# Fitting an antibody to a CesT family chaperone

The surface this antibody covers is a patch of beta sheet, with hydrophobic side chains across its face and polar, charged loops around its rim. It belongs to a CesT family type III secretion system chaperone from an unclassified Hydrogenophaga.

The target sequence: MRYAALMHKLFEQTQLDNCQGTARTPHFEVDGTIVGLIPKGDSGLVMYVDLGHQPGNEIQLLEYNARANDEVSGCFVVVPNSGKVAYRFDVPLDALERTPSLPAWLQARVNQARTALASA

The starting antibody Fv: VH: QVQLQESGPGLVKPSETLSLTCAVSGYSIDDDYDWGWIRQPPGKGLEWIGSINSYGNTYYNPSLKSRVTISVDTSKNQFSLKLSSVTAADTAVYYCAGQGLFYFYEENWGQGTLVTVSS VL: QSVLTQPPSVSAAPGQKVTISCSGSSSVIGGNYISWYQQLPGTAPKKLIYDTKNLPSGIPDRFSGSKSGTSATLGITGLQTGDEADYYCGTELSDDTDVFGGGTKLEIK

Predicted structure:
Amino acid sequence: MRYAALMHKLFEQTQLDNCQGTARTPHFEVDGTIVGLIPKGDSGLVMYVDLGHQPGNEIQLLEYNARANDEVSGCFVVVPNSGKVAYRFDVPLDALERTPSLPAWLQARVNQARTALASA
Amino acid sequence: QVQLQESGPGLVKPSETLSLTCAVSGYSIDDDYDWGWIRQPPGKGLEWIGSINSYGNTYYNPSLKSRVTISVDTSKNQFSLKLSSVTAADTAVYYCAGQGLFYFYEENWGQGTLVTVSS
Amino acid sequence: QSVLTQPPSVSAAPGQKVTISCSGSSSVIGGNYISWYQQLPGTAPKKLIYDTKNLPSGIPDRFSGSKSGTSATLGITGLQTGDEADYYCGTELSDDTDVFGGGTKLEIK
Repeated sequence: MRYAALMHKLFEQTQLDNCQGTARTPHFEVDGTIVGLIPKGDSGLVMYVDLGHQPGNEIQLLEYNARANDEVSGCFVVVPNSGKVAYRFDVPLDALERTPSLPAWLQARVNQARTALASA
Repeated sequence: QVQLQESGPGLVKPSETLSLTCAVSGYSIDDDYDWGWIRQPPGKGLEWIGSINSYGNTYYNPSLKSRVTISVDTSKNQFSLKLSSVTAADTAVYYCAGQGLFYFYEENWGQGTLVTVSS
Repeated sequence: QSVLTQPPSVSAAPGQKVTISCSGSSSVIGGNYISWYQQLPGTAPKKLIYDTKNLPSGIPDRFSGSKSGTSATLGITGLQTGDEADYYCGTELSDDTDVFGGGTKLEIK
């Protein structure tokens, strides 16, 4: 219920109207980057930002995870089969429900993930 | 690599419950995947049965949902299918599959196991 | 009544090209990403196309996907005898469920 309402609000506020968000593998494009928003329980979600292949950087990514102090907590994760990297946020739905502009919030998270990758 | 292997009885009597298990190796069943069951009657097409993801969300084919239960056993790194009140129409090759929640093109299938419903 | 409809079979000679169609309503086809799967005889299906037109790593670019209106299309060029298989389209619906087309048998003769 809350997740579905949030997704409707997101589609109203963005040019993501053509992106089919489903509860199973919802994904869409933000500023040229693939983003996923997956429901987690009744009160949270997980956001993924695709960072593509990052070969040879695993230790640097783990070191970054240990020291990151951003206002929204995120971390690098590695996809087991492909070795691709994403930046994962665990977000309470309350935070998103209070956000006046979901497009701006999503862009800020994409920027955070890009900055984290550049700093690692 | 993520590998999946179906197991369970190859023969089930009508009106009983079909029960299958999928063992997952090379990946934790609790990590960011959607775990599903698909079946294929002999000589026919694919039919999606349902799935369960790492966050506990379950999804069932509307035509089967009254008879289907999919569950996870994290201690054994396995997920399972129960299909109740089977008939001959439930005879099929049953596949388990895993799909990444974000990298949904990351998809792995078991080899499939034939289940025959017969007296 | 199938949500996704495919022709039962298509055939072509080696080296030619073929298309396989997947038809549905404008809301299903226009509103959803389409996947394509190849099932070689005696094997599990393998994903060929995700998000309507994208190739997973290791799939050659002679495979292609597109959609328009009420139809999605798998294209295969430079046909090889090893392409003889069943091909399925699939999608995730807005009610959080997956659906497959009925499948198309590709015969190489």

Every structure and binding outcome here is predicted, not measured. Numbering is sequential along each chain. Binder residues carry a VH or VL label, and unlabelled residues belong to the target. Each trial mutates the reference, meaning the best design so far.

## Trial 1: VH F102L and VL D51T/E92K

When you put these mutations into the binder, predicted affinity falls sharply. VH Phe102 spreads across the sheet from Ile34 to Asp50, while leucine reaches only Tyr48. VL Thr51 loses the aspartate's hydrogen bond to His27, and VL Lys92 replaces a salt bridge to Arg24 with a likely repulsion. Any of these could contribute.

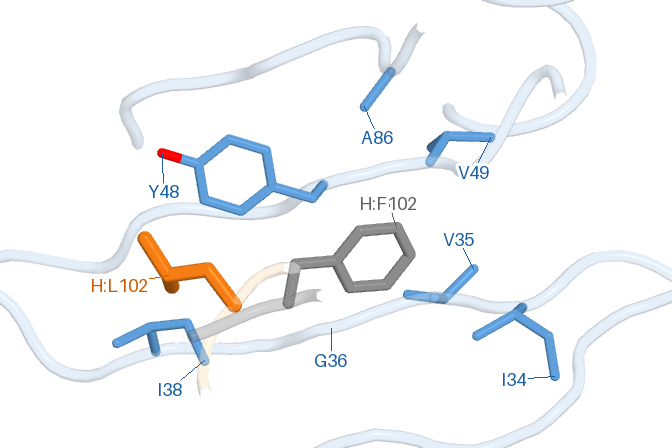
VH F102L, with the old side chain gray and the new one orange, beside target Ile34, Gly36 and Tyr48 in blue. The close-ups each come from a single predicted structure, whose polar contacts are dashed; some don't hold up in repeat predictions, and the text doesn't count them.

## Trial 2: VH Y55F/Y103P

Computed against the reference, this pair is flat for binding. VH Phe55 still rests on Ile38, Lys40 and Val46 but cannot hydrogen bond to Tyr48 or Arg88, suggesting that the ring matters more than the hydroxyl. VH Pro103 gives up a hydrogen bond to Asp50 and sits against Tyr48 and Val79. Neither mutation is kept.

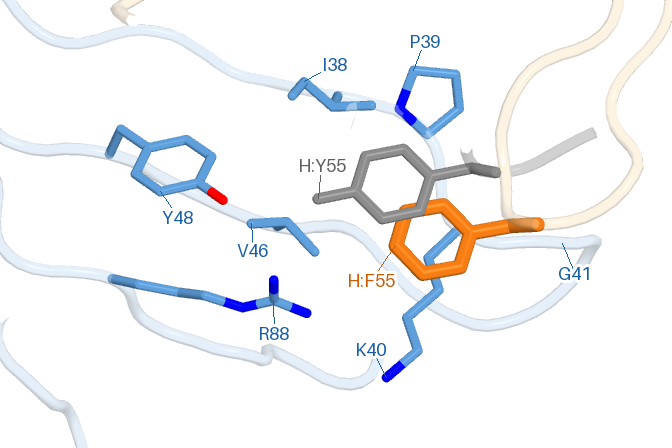
VH Y55F near Ile38, Lys40, Tyr48 and Arg88.

## Trial 3: VH S51D/L101I

The binder bearing this pair is predicted to engage the target more tightly, and becomes the reference. VH Asp51 forms a salt bridge with Arg24, which serine only grazed. VH Ile101 keeps leucine's contact with Ile38 and adds Tyr48 and Val79, so its branching may suit the sheet better. Meanwhile, VH Asp34 loses its own bridge to Arg24.

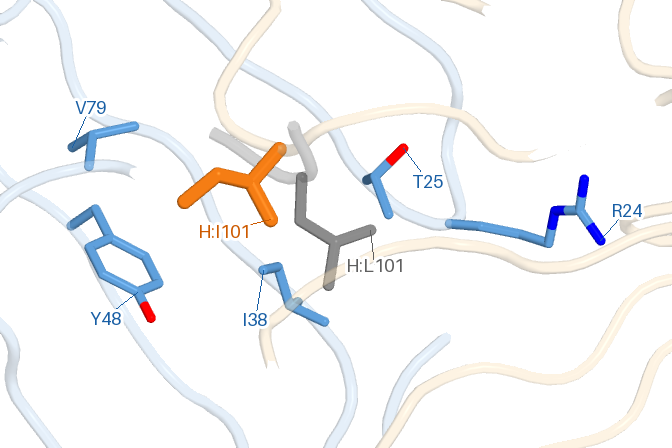
VH L101I near Ile38, Tyr48 and Val79.

## Trial 4: VH Y27G/F102L and VL D95Q

When these mutations enter the reference, predicted binding improves, and all are carried forward. VL Asp95 had no lasting contact, whereas the longer, neutral glutamine reaches Tyr3, Ala4 and Arg24 and hydrogen bonds to the Ala23 backbone. The pose shifts, VH Gly27 lets go of Pro80 and Asn81, and VH Leu102 retains Tyr48, Asp50 and Val79. Phenylalanine there appears dispensable in this setting.

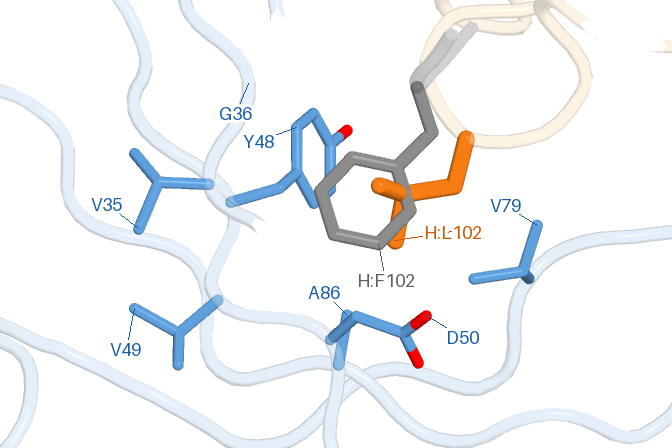
VH F102L near Tyr48, Asp50 and Val79.

## Trial 5: VH F104T and VL G31T

With these mutations, modelled binding is essentially unchanged, so the reference stays. VH Thr104 loses phenylalanine's contact with His27, apparently at little cost. VL Thr31, like the glycine before it, only brushes the loop around Thr22.

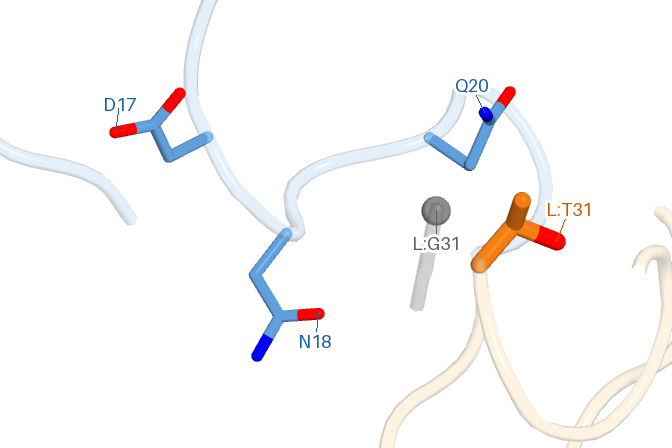
VL G31T near Asp17, Asn18 and Gln20.

## Trial 6: VH D31Y/Y59E and VL S27R

Put these into the binder and predicted affinity holds. VH Tyr31 and VH Glu59 inherit their predecessors' contacts with Pro80 and Arg24 respectively, and VL position 27 stays off the target. Arg24 gains a salt bridge with VH Asp34 but loses one with VL Asp98, perhaps an even trade. Nothing is kept.

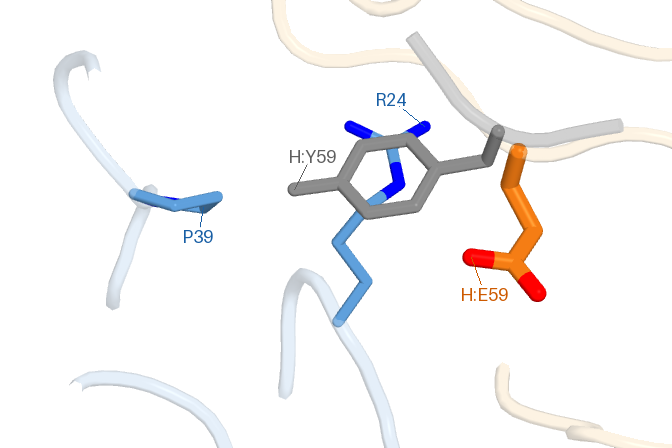
VH Y59E near Arg24 and Pro39.

## Trial 7: VH D51S/F104W

The computed outcome for this pair is positive for binding, giving a new reference. Direct contacts do not explain it: restoring VH Ser51 removes a salt bridge to Arg24, and VH Trp104 loses His27 without finding a stable partner. The benefit may be indirect, since VH Asp34 regains its bridge to Arg24 and VL Gln95 adds a backbone hydrogen bond there.

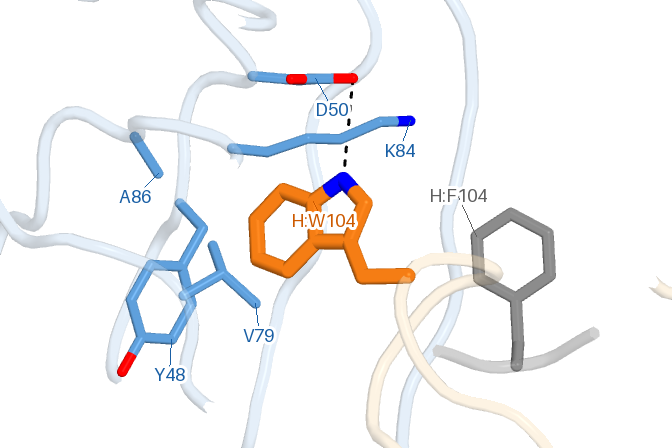
VH F104W near Tyr48, Asp50 and Val79, with the old binder laid onto the new pose.

## Trial 8: VH N57D/Y59R

This variant is predicted to hold the target far less tightly than the reference. VH Asp57 bridges to Arg24 but abandons asparagine's hold on Pro39 and the Gly41 backbone. VH Arg59 puts a positive charge where tyrosine lay against Arg24, and the VH Asp34 salt bridge disappears. Both repulsion and the lost loop contact are plausible causes.

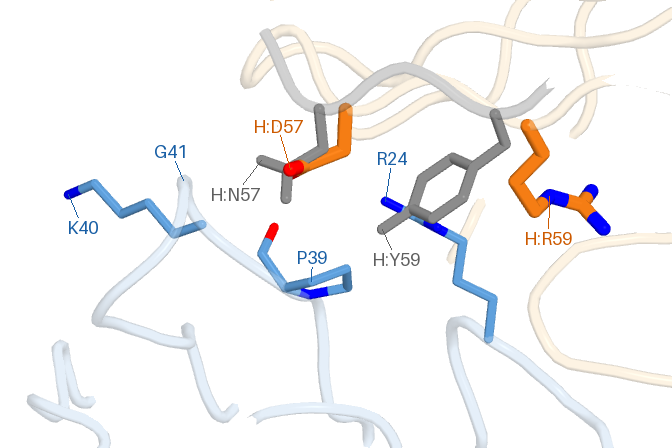
VH N57D/Y59R near Arg24, Pro39 and Gly41.

## Trial 9: VH Y55R and VL Y33L

When this pair is introduced, predicted binding declines steeply. VH Arg55 loses tyrosine's contacts with Ile38, Lys40, Val46 and Arg88, a site whose positive charges probably disfavor arginine. VL Leu33 gives up hydrogen bonds to Asn18 and Gln20 and lands on His27, Phe28 and Ile34 as the pose shifts.

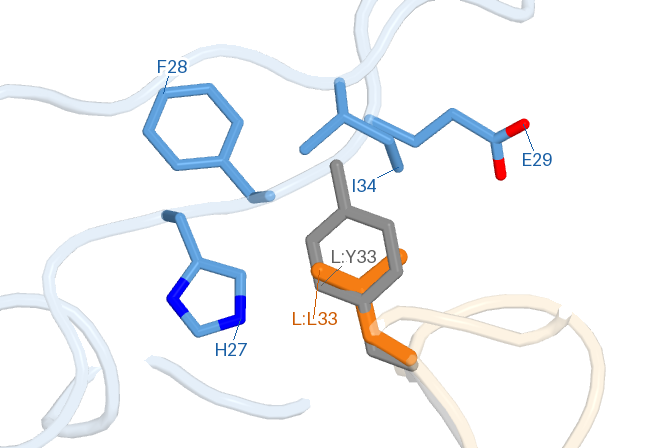
VL Y33L near His27, Phe28 and Ile34, with the old binder laid onto the new pose.

## Trial 10: VL Y33L/S94R

These mutations leave predicted binding about the same, and are not kept. VL Leu33 trades tyrosine's hydrogen bonds for contact with Cys19, while VL Arg94 makes a backbone hydrogen bond to Arg24, which serine merely skimmed. Tolerance of leucine here points toward VH Y55R as the larger problem in trial 9, though compensation is possible.

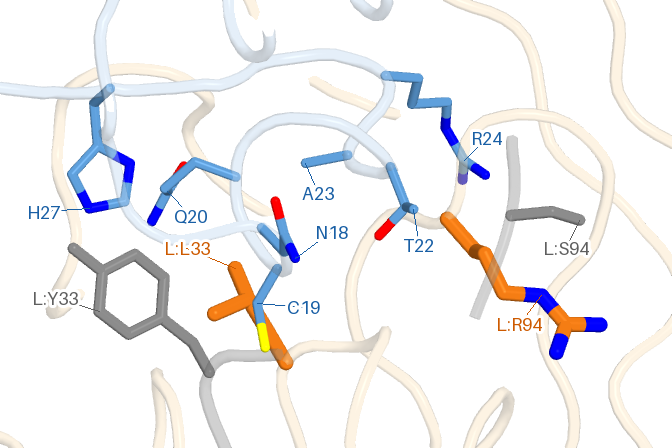
VL Y33L/S94R near Asn18, Cys19 and Arg24.

## Trial 11: VH N57R and VL G31A

When you make these mutations, predicted affinity drops a long way. VH Arg57 still touches Pro39 but loses asparagine's hydrogen bond to the Gly41 backbone. VL Ala31 sheds only glycine's faint contacts, though VL Gln95 also loses hydrogen bonds to Thr22 and Ala23. Either loop could account for the damage.

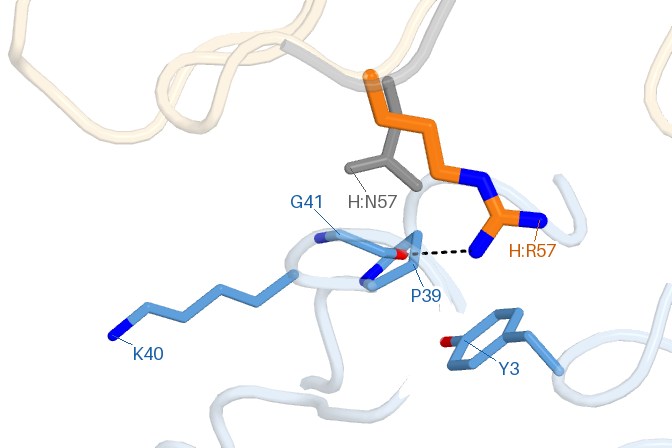
VH N57R near Pro39, Lys40 and Gly41.

## Trial 12: VH D34E/Y103P/E106D

Computed against the reference, this set improves binding and is carried forward. The longer VH Glu34 keeps the salt bridge to Arg24 and also lies against that residue. VH Asp106 hydrogen bonds to Asn81, where glutamate had no partner.

VH Pro103 replaces a tyrosine that no longer holds the target, and itself only grazes Ser82. Its rigidity may help shape the loop, since VH Leu102 gains a backbone hydrogen bond to Ser82 and VH Trp104 reaches Gly36.

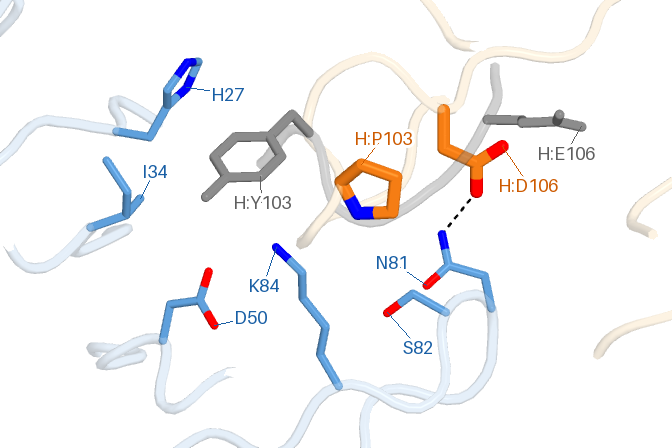
VH Y103P/E106D near Asn81, Ser82 and Lys84.

## Trial 13: VH P103Y and VL Q95N

The binder bearing this pair is expected to bind less tightly. VH Tyr103 touches more than proline did, including Asp50, Val79 and Lys84, but VH Ile101 loses Tyr48 and VH Leu102 loses Val79 and Ser82. VL Asn95, one carbon shorter than glutamine, no longer reaches Tyr3, Ala4, Ala23 or Arg24. Gains at one position can evidently be outweighed elsewhere.

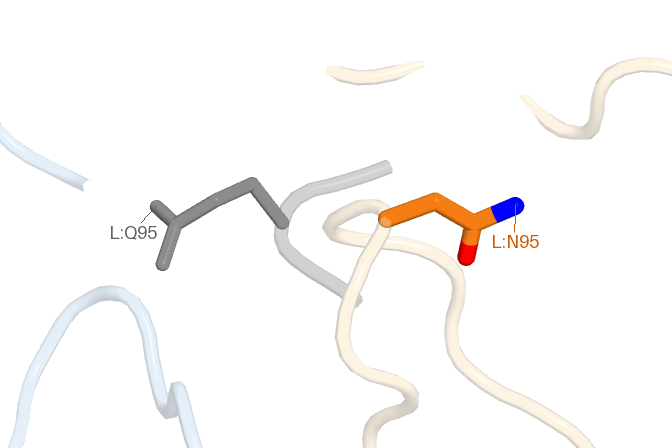
VL Q95N, with the old binder laid onto the new pose and no target residue close enough to draw.

## Trial 14: VH N57K and VL N32R/D51P

With these mutations in the reference, modelled binding declines sharply. VH Lys57 finds a salt bridge with Asp42 but leaves Pro39 and Gly41. VL Arg32 loses a hydrogen bond to Thr22, and VL Pro51 loses one to His27. The new charge pair seems a poor substitute for those short polar contacts.

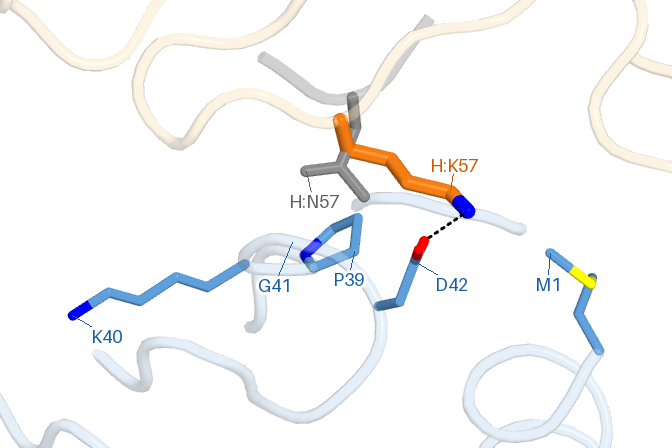
VH N57K near Pro39, Gly41 and Asp42.

## Trial 15: VH N53G/Y55M

When this pair is introduced, predicted binding is greatly weakened. VH Gly53 has no side chain to maintain asparagine's hydrogen bond to the Pro39 backbone. VH Met55 keeps Lys40 but loses Ile38, Val46 and Arg88, suggesting that a flexible chain fills this site less well than a flat ring.

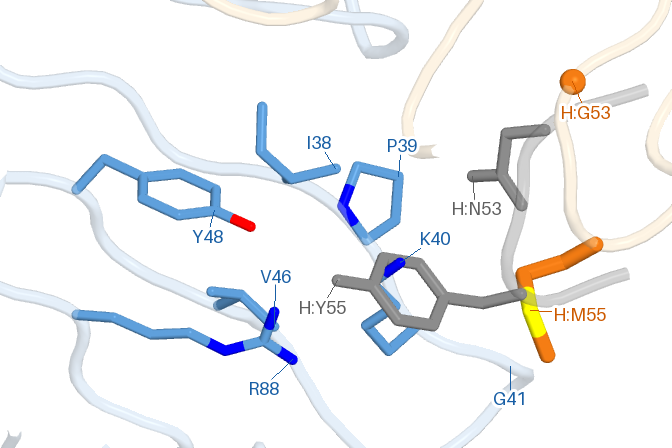
VH N53G/Y55M near Ile38, Pro39, Lys40 and Val46.

## Trial 16: VH Y59R/P103F and VL Y33H

Put these into the binder and predicted affinity falls. VH Arg59 loses tyrosine's close contact with Arg24, and the VH Glu34 salt bridge disappears, echoing trial 8. VH Phe103 settles on Val79 and Ser82 while VH Leu102 loses both, much as in trial 13. VL His33 preserves the contact with Asn18, making it a less likely cause.

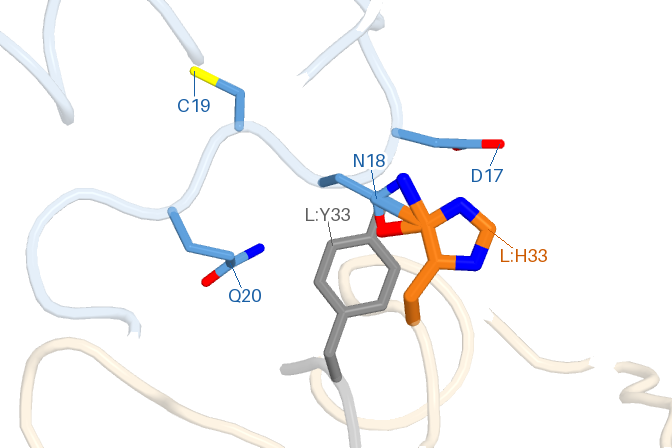
VL Y33H near Asn18, Cys19 and Gln20.

## The best design

The reference from trial 12 is the best overall, with a confidently modelled interface and far better predicted binding than the start. It carries VH Y27G/D34E/L101I/F102L/Y103P/F104W/E106D and VL D95Q.

Its sequence: VH: QVQLQESGPGLVKPSETLSLTCAVSGGSIDDDYEWGWIRQPPGKGLEWIGSINSYGNTYYNPSLKSRVTISVDTSKNQFSLKLSSVTAADTAVYYCAGQGILPWYDENWGQGTLVTVSS VL: QSVLTQPPSVSAAPGQKVTISCSGSSSVIGGNYISWYQQLPGTAPKKLIYDTKNLPSGIPDRFSGSKSGTSATLGITGLQTGDEADYYCGTELSQDTDVFGGGTKLEIK

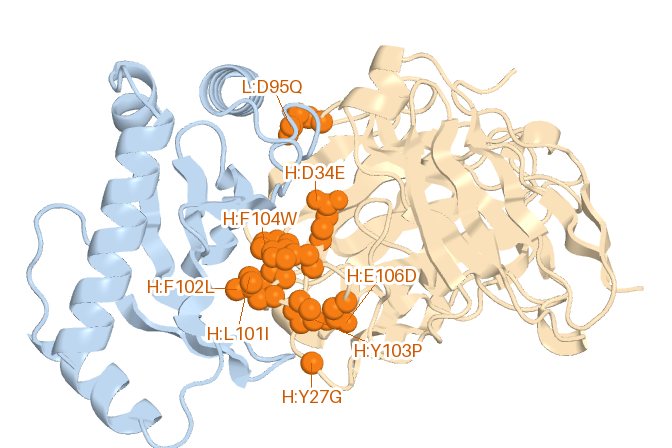
The final complex, with the target pale blue, the binder pale orange and side chains that differ from the start as orange spheres.

## What this target wants

Because mutations come in groups, preferences at single positions are inferences. Around Arg24, the predictions favor acidic partners at VH Glu34, VL Glu92 and VL Asp98, with VL Gln95 long enough to reach the neighboring backbone. Designs with a positive charge at VH position 59 or VL position 92 fare worse, and an extra acid at VH position 51 appears unnecessary.

On the sheet, they favor an aromatic ring at VH position 55 against Ile38, Lys40 and Val46, and branched hydrophobic side chains at VH positions 101 and 102 over Tyr48. In the final loop, VH Trp104 covers His27 and Gly36, and VH Pro103 looks preferable to an aromatic residue that unsettles its neighbors.

At the rim, they favor short hydrogen bonding side chains: VH Asn53 and VH Asn57 for the Pro39 and Gly41 backbones, VH Asp106 for Asn81, VL Asn32 for Thr22 and VL Asp51 for His27. Avoid trading these for charge alone. Every design with a charged replacement for VH Asn57 is predicted to bind far worse, even when it gains a salt bridge.